# Tuning a nanobody against a TipAS domain protein

The target is a TipAS antibiotic-recognition domain-containing protein from Gemmatimonadota, and the sequence used here may be just one domain of it.

Target sequence: MSRQRTRGPAAPATPSAFDQARDELFQHVISCGVIGSEPEHQQEWFDETMKYFAERYHELGSRQLAELRVLGERFAAPTKRPEPATA

The binder is a nanobody (VHH) of 116 residues.

Starting sequence: QVQLQESGGGLVQAGGSLRLSCVASGRVSSNLPSVWFRQAPGKERKFVAAILPSIINYAESVKGRFTISRDNAKNTVHLQMNSLKPEDTAVYYCHSFDISRAEEYWGKGTQVTVSS

This is the structural model for those sequences.
């Protein structure tokens, strides 16, 4: 009788803490309805949300958290289609 | 380079349905965060629906009528639009964000016109 109680096969390579935080942040941006909201609301939302992410992802340094915020803000308020910058 | 191309727009009577597709071509990562926006004449671009691997969200004005979905094998995002209203008239744009490359992609838009 085989006692096969493995926790399953080895999982695929795990994303870095930055990658996990980025994916989670984008999920929050979508679920909290931030995309396309008023700029002041977005700023307040990101101010509070980045505090939460700093605590949750304590391995991230301040530069990584700042980069993460920039990515989230771009996603939440994408610029118009770049007509003059299409070149 | 990644290009997005929308299709499926057109003229439809109120109460009708349309299905939009957004096909990504080029060197694109799978499961990119993808968003549909729409812009009515003279108005700002508005959020319609977004899809990530584990989450979907809709603007309140389309909830229950529109469904976003993804076909990763074809790098295509769909927007099924049911019970269309004249206020849904707009150009619909598809947007994807490649987070690992810090690049945004936009389609050229597809016109949806809903007549009463």
């Amino acid at each position: 009788m085989s006692r096969q109680r493995t926790r399953g096969p080895a999982a695929p390579a795990t994303p870095s803490a930055f990658d996990q935080a980025r994916d989670e942040l984008f999920q929050h941006v979508i679920s909290c309805g931030v995309i396309g909201s008023e700029p002041e609301h977005q700023q307040e939302w990101f101010d509070e949300t980045m505090k939460y992410f700093a605590e949750r992802y304590h391995e991230l340094g301040s530069r990584q958290l700042a980069e993460l915020r920039v990515l989230g803000e771009r996603f939440a308020a994408p610029t118009k289609r770049p007509e003059p910058a299409t070149a | 380079q990644v290009q997005l191309q929308e299709s499926g727009g057109g003229l439809v009577q109120a109460g009708g349905s349309l299905r939009l597709s957004c096909v990504a071509s080029g060197r694109v990562s799978s499961n990119l965060p993808s968003v549909w926006f729409r812009q009515a004449p003279g108005k700002e671009r508005k959020f319609v629906a977004a899809i990530l691997p584990s989450i979907i969200n809709y603007a309140e004005s389309v909830k229950g009528r529109f469904t976003i979905s993804r076909d990763n094998a074809k790098n295509t995002v769909h927007l099924q639009m049911n019970s269309l209203k004249p206020e849904d008239t707009a150009v619909y744009y598809c947007h994807s964000f490649d987070i690992s490359r810090a690049e945004e992609y936009w389609g050229k838009g597809t016109q949806v016109t809903v007549s009463s």

Residues are numbered sequentially along each chain, without an antibody numbering scheme. The structures and binding effects described here, however plausible, are computed and have not been measured.

The site draws on two helical stretches of the target. One supplies R22, D23, F26, Q27, I30, S31 and C32, and the other L71, R74 and F75. Loop residues G33, I35, P78, K80 and R81 complete a surface that mixes hydrophobic, polar and charged groups.

At the start, the binder's CDR2 lies against target F26, Q27 and I30, while CDR1 touches F26 and F75. CDR3 reaches both helical stretches, and framework residues cover target loop residues such as I35 and P78. Each design below adds one mutation to the parent sequence, meaning the best sequence so far, and is compared with it.

## N57->G

Computed against the parent sequence, N57->G is negative for binding. In CDR2, N57 rests against target I30 and hydrogen bonds to its backbone. Glycine has no side chain to offer, and the variant cannot be placed reliably on the target. The asparagine may help anchor the loop, and it stays.

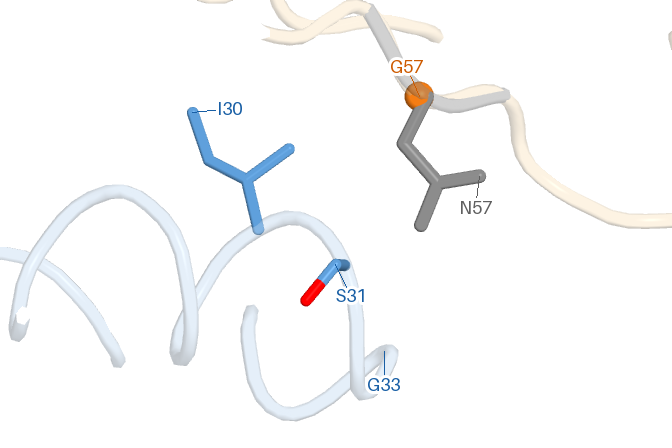
N57->G laid onto the parent's pose near target I30, S31 and G33, with the old side chain in gray, the new residue in orange and target residues in blue. Only one of the repeated predictions is pictured each time, with dashes for its possible hydrogen bonds; the description keeps to bonds found in a majority of the models.

## S54->K

There is reason to expect that S54->K makes binding neither stronger nor weaker. Binder S54, also in CDR2, hydrogen bonds to target Q27, whereas lysine only grazes that residue. Losing the bond at no apparent cost suggests that it contributes little, as is common when water can substitute for a partner. The parent sequence is kept.

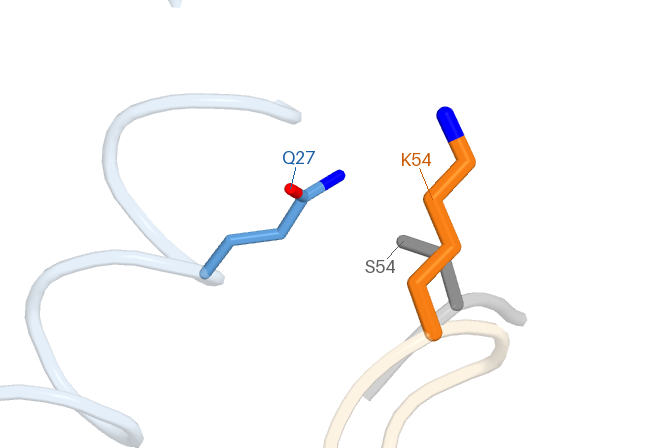
S54->K beside target Q27.

## I55->V

In the I55->V variant, the binder's predicted hold on the target is much stronger. Isoleucine at this CDR2 position touches target Q27. Valine, though one carbon smaller, meets Q27, I30 and S31, and binder N57 gains a hydrogen bond to the backbone of target S31.

Trimming the side chain probably lets the loop settle more closely against the helix, so a smaller residue can make broader contact. V55 enters the parent sequence.

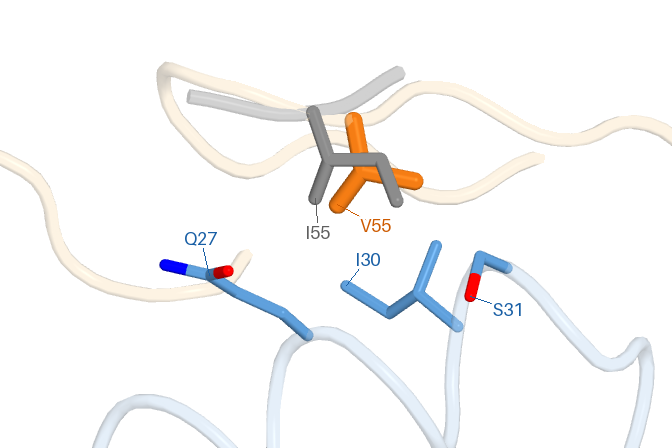
I55->V with target Q27, I30 and S31.

## V35->F

Checked in silico, V35->F looks like a major downgrade. Binder V35, in CDR1, sits against target F75. Phenylalanine might seem a natural partner for that ring, but the variant yields no trustworthy pose. A likely reading is that the space suits a compact hydrophobic group and cannot take a second ring. V35 remains.

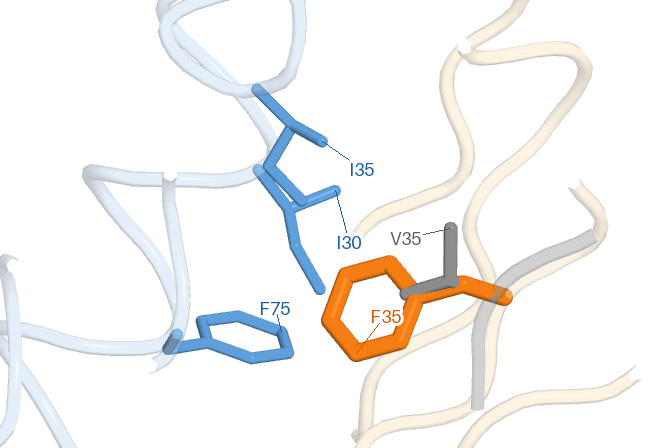
Binder V35->F overlaid on the parent's pose, with target I30, I35 and F75.

## A50->W

Relative to the parent sequence, A50->W computes as unfavorable for binding. The CDR2 alanine touches target I30, while tryptophan spreads across Q27, I30 and S31 and the binder shifts. Binder V35 and F47 now meet target I30, and binder P53 meets target D23. In exchange, binder P33 and V35 lose target F75, and binder F37 loses target P78.

The bulky ring seems to gain local contact by tipping the binder away from another part of the site. Alanine is retained.

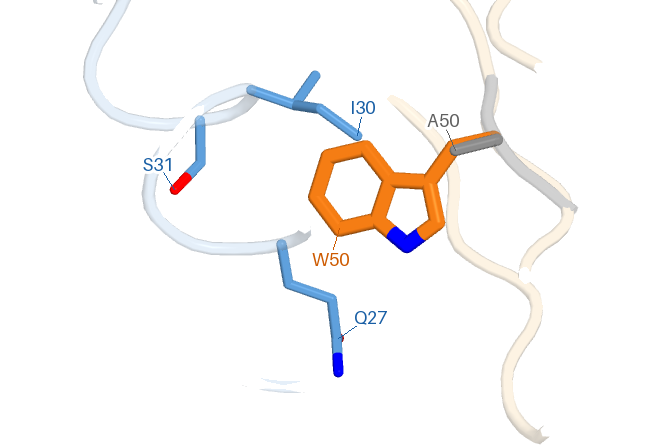
A50->W near target Q27, I30 and S31, with the old binder laid onto the new pose.

## S54->F

S54->F is expected to weaken binding. In place of serine's hydrogen bond to target Q27, phenylalanine lies against target P15, D19 and D23, with a backbone hydrogen bond to D23. The pose moves, bringing binder F47 onto target I30 and binder L52 onto target D23.

Meanwhile, binder P33, F37 and F47 part from target F75, P78 and I35, respectively. As with A50->W, the new contacts apparently do not repay the lost hydrophobic packing. S54 stays.

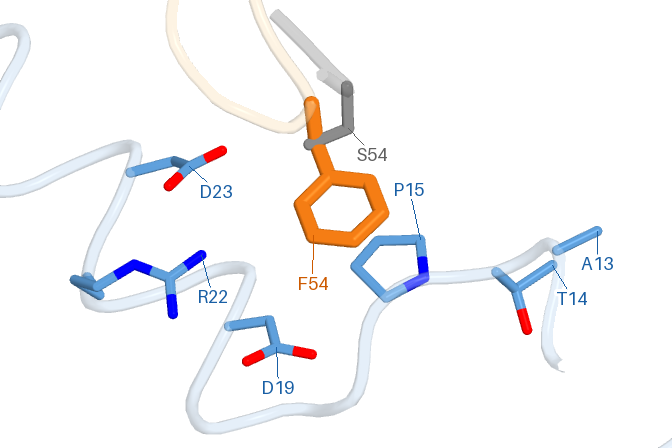
S54->F near target P15, D19, R22 and D23, with the old binder superimposed on the new pose.

## V55->T

With V55->T, the binder's modelled hold is much weaker. Valine fits against target Q27, I30 and S31, but no dependable pose emerges for threonine. The two residues have nearly the same shape, with a hydroxyl replacing a methyl group. In this parent sequence, the interface may be unable to offset the cost of taking that hydroxyl out of water. Valine is kept.

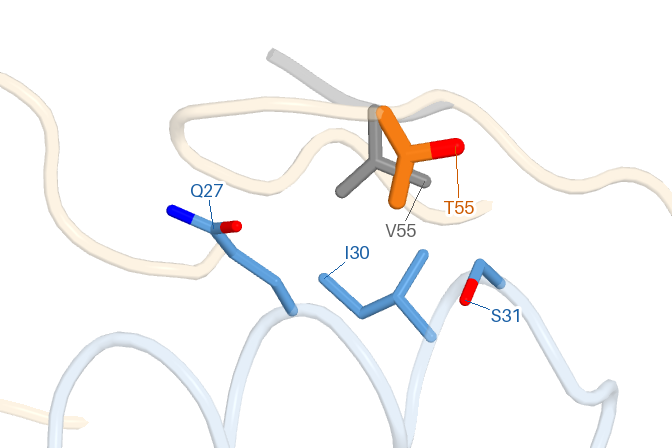
V55->T placed on the parent's pose, beside target Q27, I30 and S31.

## A102->V

On computational inspection, A102->V looks like a large step down. Binder A102, in CDR3, makes a backbone hydrogen bond to target R74. Valine preserves it and adds packing against target L71 and R74, so the contacts do not explain the result. A branched side chain might strain the loop, but that is conjecture. The mutation is dropped.

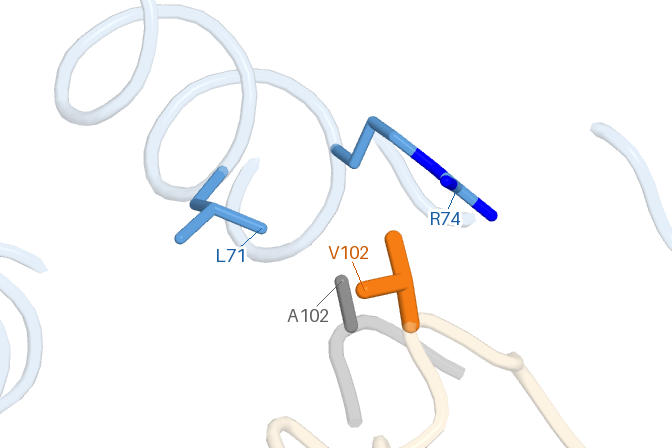
A102->V with target L71 and R74.

## V55->M

The computed effect of V55->M on the parent sequence is strongly negative for binding. Valine's compact fit against target Q27, I30 and S31 gives way to a complex too uncertain to interpret. Methionine is hydrophobic but long and flexible, which suggests that size and shape matter here as well as greasiness. V55 remains.

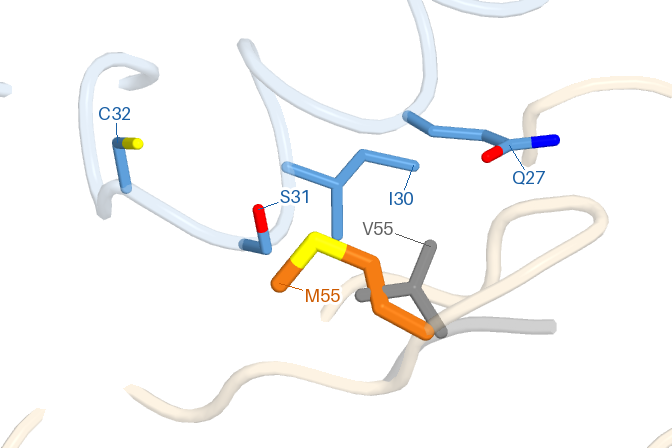
V55->M overlaid on the parent's pose, with target Q27, I30, S31 and C32.

## N57->G with V55 present

There is reason to expect that N57->G makes binding far weaker in the current parent sequence. Binder N57 now hydrogen bonds to the backbone of both target I30 and S31, besides resting on I30. Glycine again leaves the binder without a reliable placement. The penalty is larger than before, consistent with the asparagine doing more work alongside V55. N57 is retained.

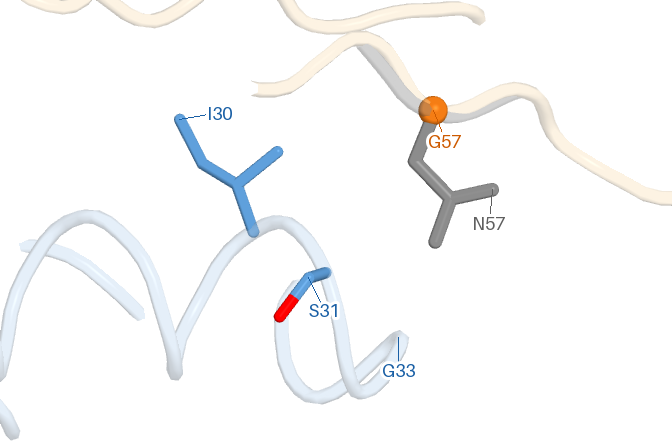
N57->G laid onto the pose of the V55 parent, near target I30, S31 and G33.

## P53->R

In the P53->R variant, the binder is predicted to hold the target more firmly. Proline at this CDR2 position has no consistent contact with the target. Arginine reaches target D23 and forms a salt bridge, while binder S54 loses its hydrogen bond to target Q27.

Pairing opposite charges plausibly outweighs that loss, especially since S54->K has already suggested the bond is dispensable. R53 joins V55 in the parent sequence.

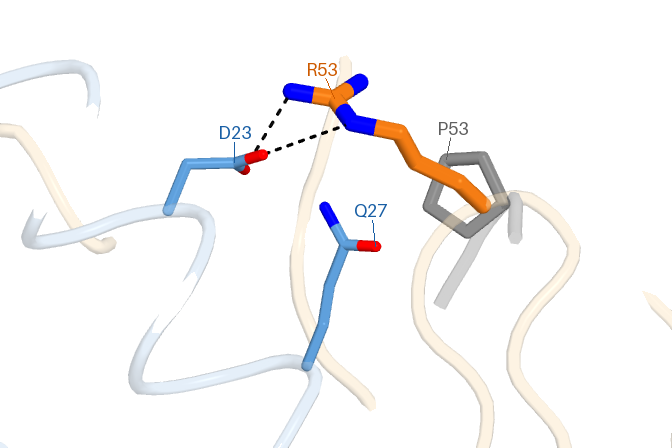
P53->R with target D23 and Q27.

## V55->P

Checked in silico, V55->P looks like a downgrade. Proline touches target Q27, I30 and S31 just as valine does, so the contacts give no clear reason. Its ring restricts the backbone and removes an amide hydrogen, either of which could disturb CDR2. The parent sequence keeps valine.

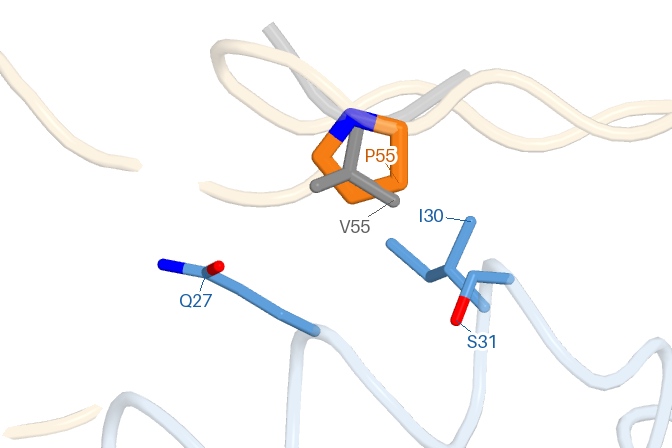
V55->P against target Q27, I30 and S31.

## L52->Y

Computed against the parent sequence, L52->Y is positive for binding. The CDR2 leucine lies against target F26 and Q27. Tyrosine keeps both partners and extends to target D23, touching it and forming a hydrogen bond. Elsewhere, binder R53 adds packing against D23, binder F97 regains its starting contact with target L71, and binder I99 gains a backbone hydrogen bond to target R22.

Tyrosine seems well matched to a spot where an aromatic residue neighbors an acid, offering a ring to one and a hydroxyl to the other. Y52 is carried forward with R53 and V55.

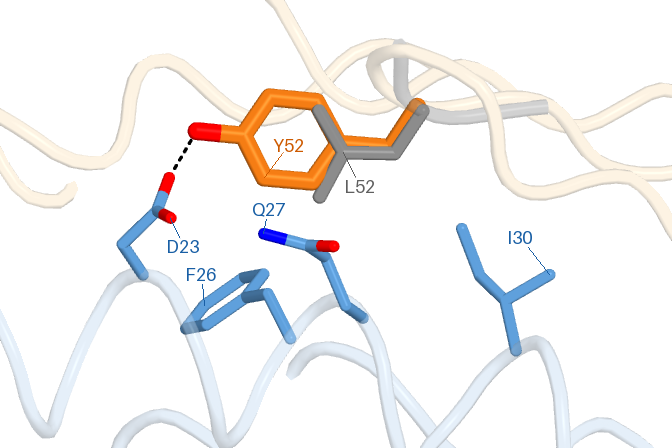
L52->Y among target D23, F26, Q27 and I30.

## F97->L

Weaker binding is the expectation for F97->L. From CDR3, F97 bridges both helical stretches, touching target F26, L71, R74 and F75. Leucine holds only F26 and F75. Binder Q39 gains a hydrogen bond to target R81 and binder H95 meets target F75, but these apparently cannot replace the ring's broad coverage. F97 stays.

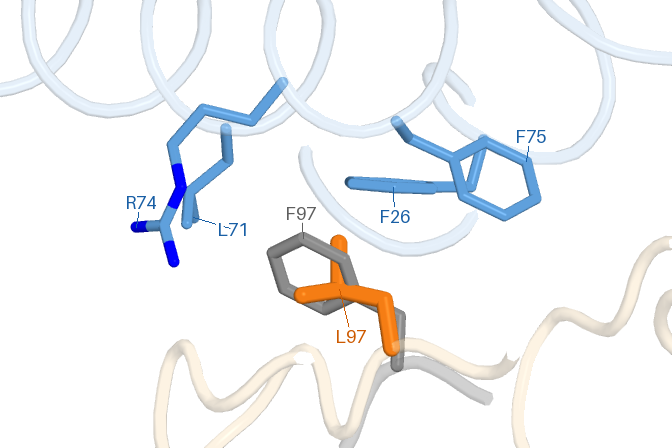
F97->L with target F26, L71, R74 and F75.

## V55->T with Y52 and R53 present

In this V55->T variant, the predicted hold on the target is essentially unchanged. Threonine keeps valine's contacts with target Q27, I30 and S31 and adds a hydrogen bond to Q27, which binder R53 now touches too.

The same mutation is very costly in the earlier parent sequence. Perhaps Y52 and R53 together steady the loop enough for the hydroxyl to find a partner. A mutation's effect can thus depend on its neighbors. With no clear gain, valine is kept.

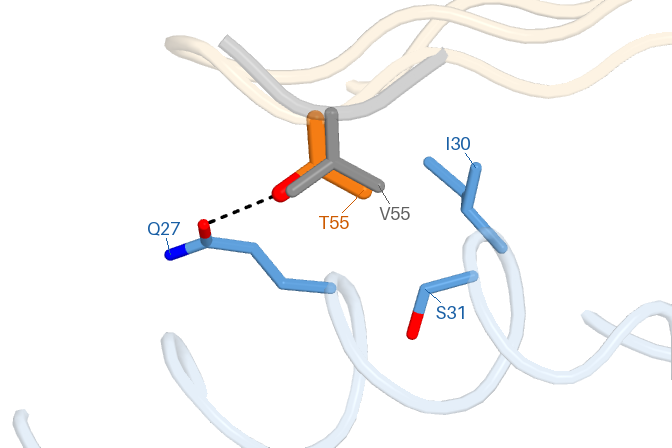
V55->T beside target Q27, I30 and S31.

## F97->Y

Assessed by computation, F97->Y looks like a step down. Phenylalanine spans target F26, L71, R74 and F75, whereas tyrosine, like leucine, loses L71 and R74. An aromatic ring alone is evidently not enough, and the added hydroxyl may force it to sit differently. The parent sequence retains F97.

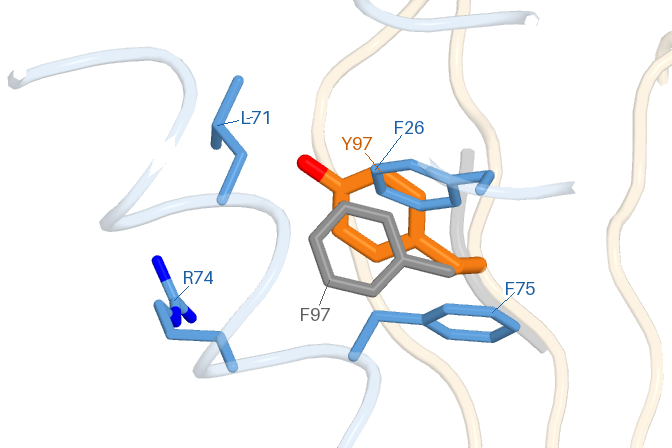
F97->Y among target F26, L71, R74 and F75.

## S100->L

Compared with the parent sequence, S100->L computes as flat for binding. Serine and leucine alike only brush target R22 from this CDR3 position. Binder I99 loses its backbone hydrogen bond to R22 without an evident penalty. The position is probably too peripheral for extra hydrophobic bulk to help, and serine stays.

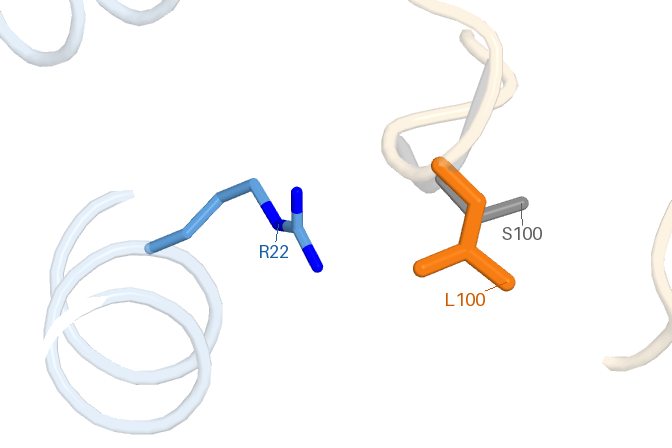
S100->L near target R22.

## The final design: L52->Y, P53->R and I55->V

The best design carries three mutations, all in CDR2. It is predicted to bind far better than the starting nanobody, and its interface is modelled with confidence.

Final sequence: QVQLQESGGGLVQAGGSLRLSCVASGRVSSNLPSVWFRQAPGKERKFVAAIYRSVINYAESVKGRFTISRDNAKNTVHLQMNSLKPEDTAVYYCHSFDISRAEEYWGKGTQVTVSS

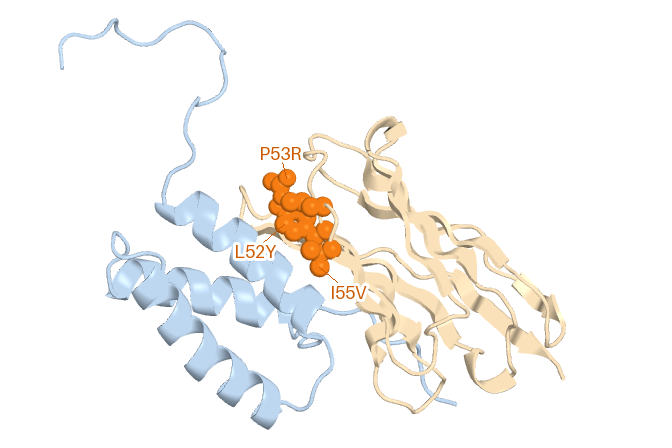
The whole final complex, with the target in pale blue, the binder in pale orange and the changed side chains Y52, R53 and V55 as orange spheres.

## What this target wants from a binder

The predictions favor a CDR2 that follows the target helix closely from D23 to S31. Target D23 is best served by a hydrogen-bonding tyrosine at binder position 52 and a positively charged arginine at 53. Position 55 prefers compact valine, with threonine tolerated in the design that has Y52 and R53. Asparagine at 57 ties the loop to the target backbone at I30 and S31.

They also favor keeping phenylalanine at binder position 97, across target F26, L71, R74 and F75, and small side chains at binder positions 35, 50 and 102. Binder P33, F37, F47, H95, I99 and W106 supply further packing, and binder E104 forms a salt bridge with target R74, though no mutation tests these positions.

The changes to avoid, by these predictions, are large aromatics at binder positions 35, 50 and 54, longer side chains or proline at 55, glycine at 57, leucine or tyrosine at 97, and valine at 102. The favored binder improves its fit along the helix bearing target D23 while staying seated on target I35, F75 and P78.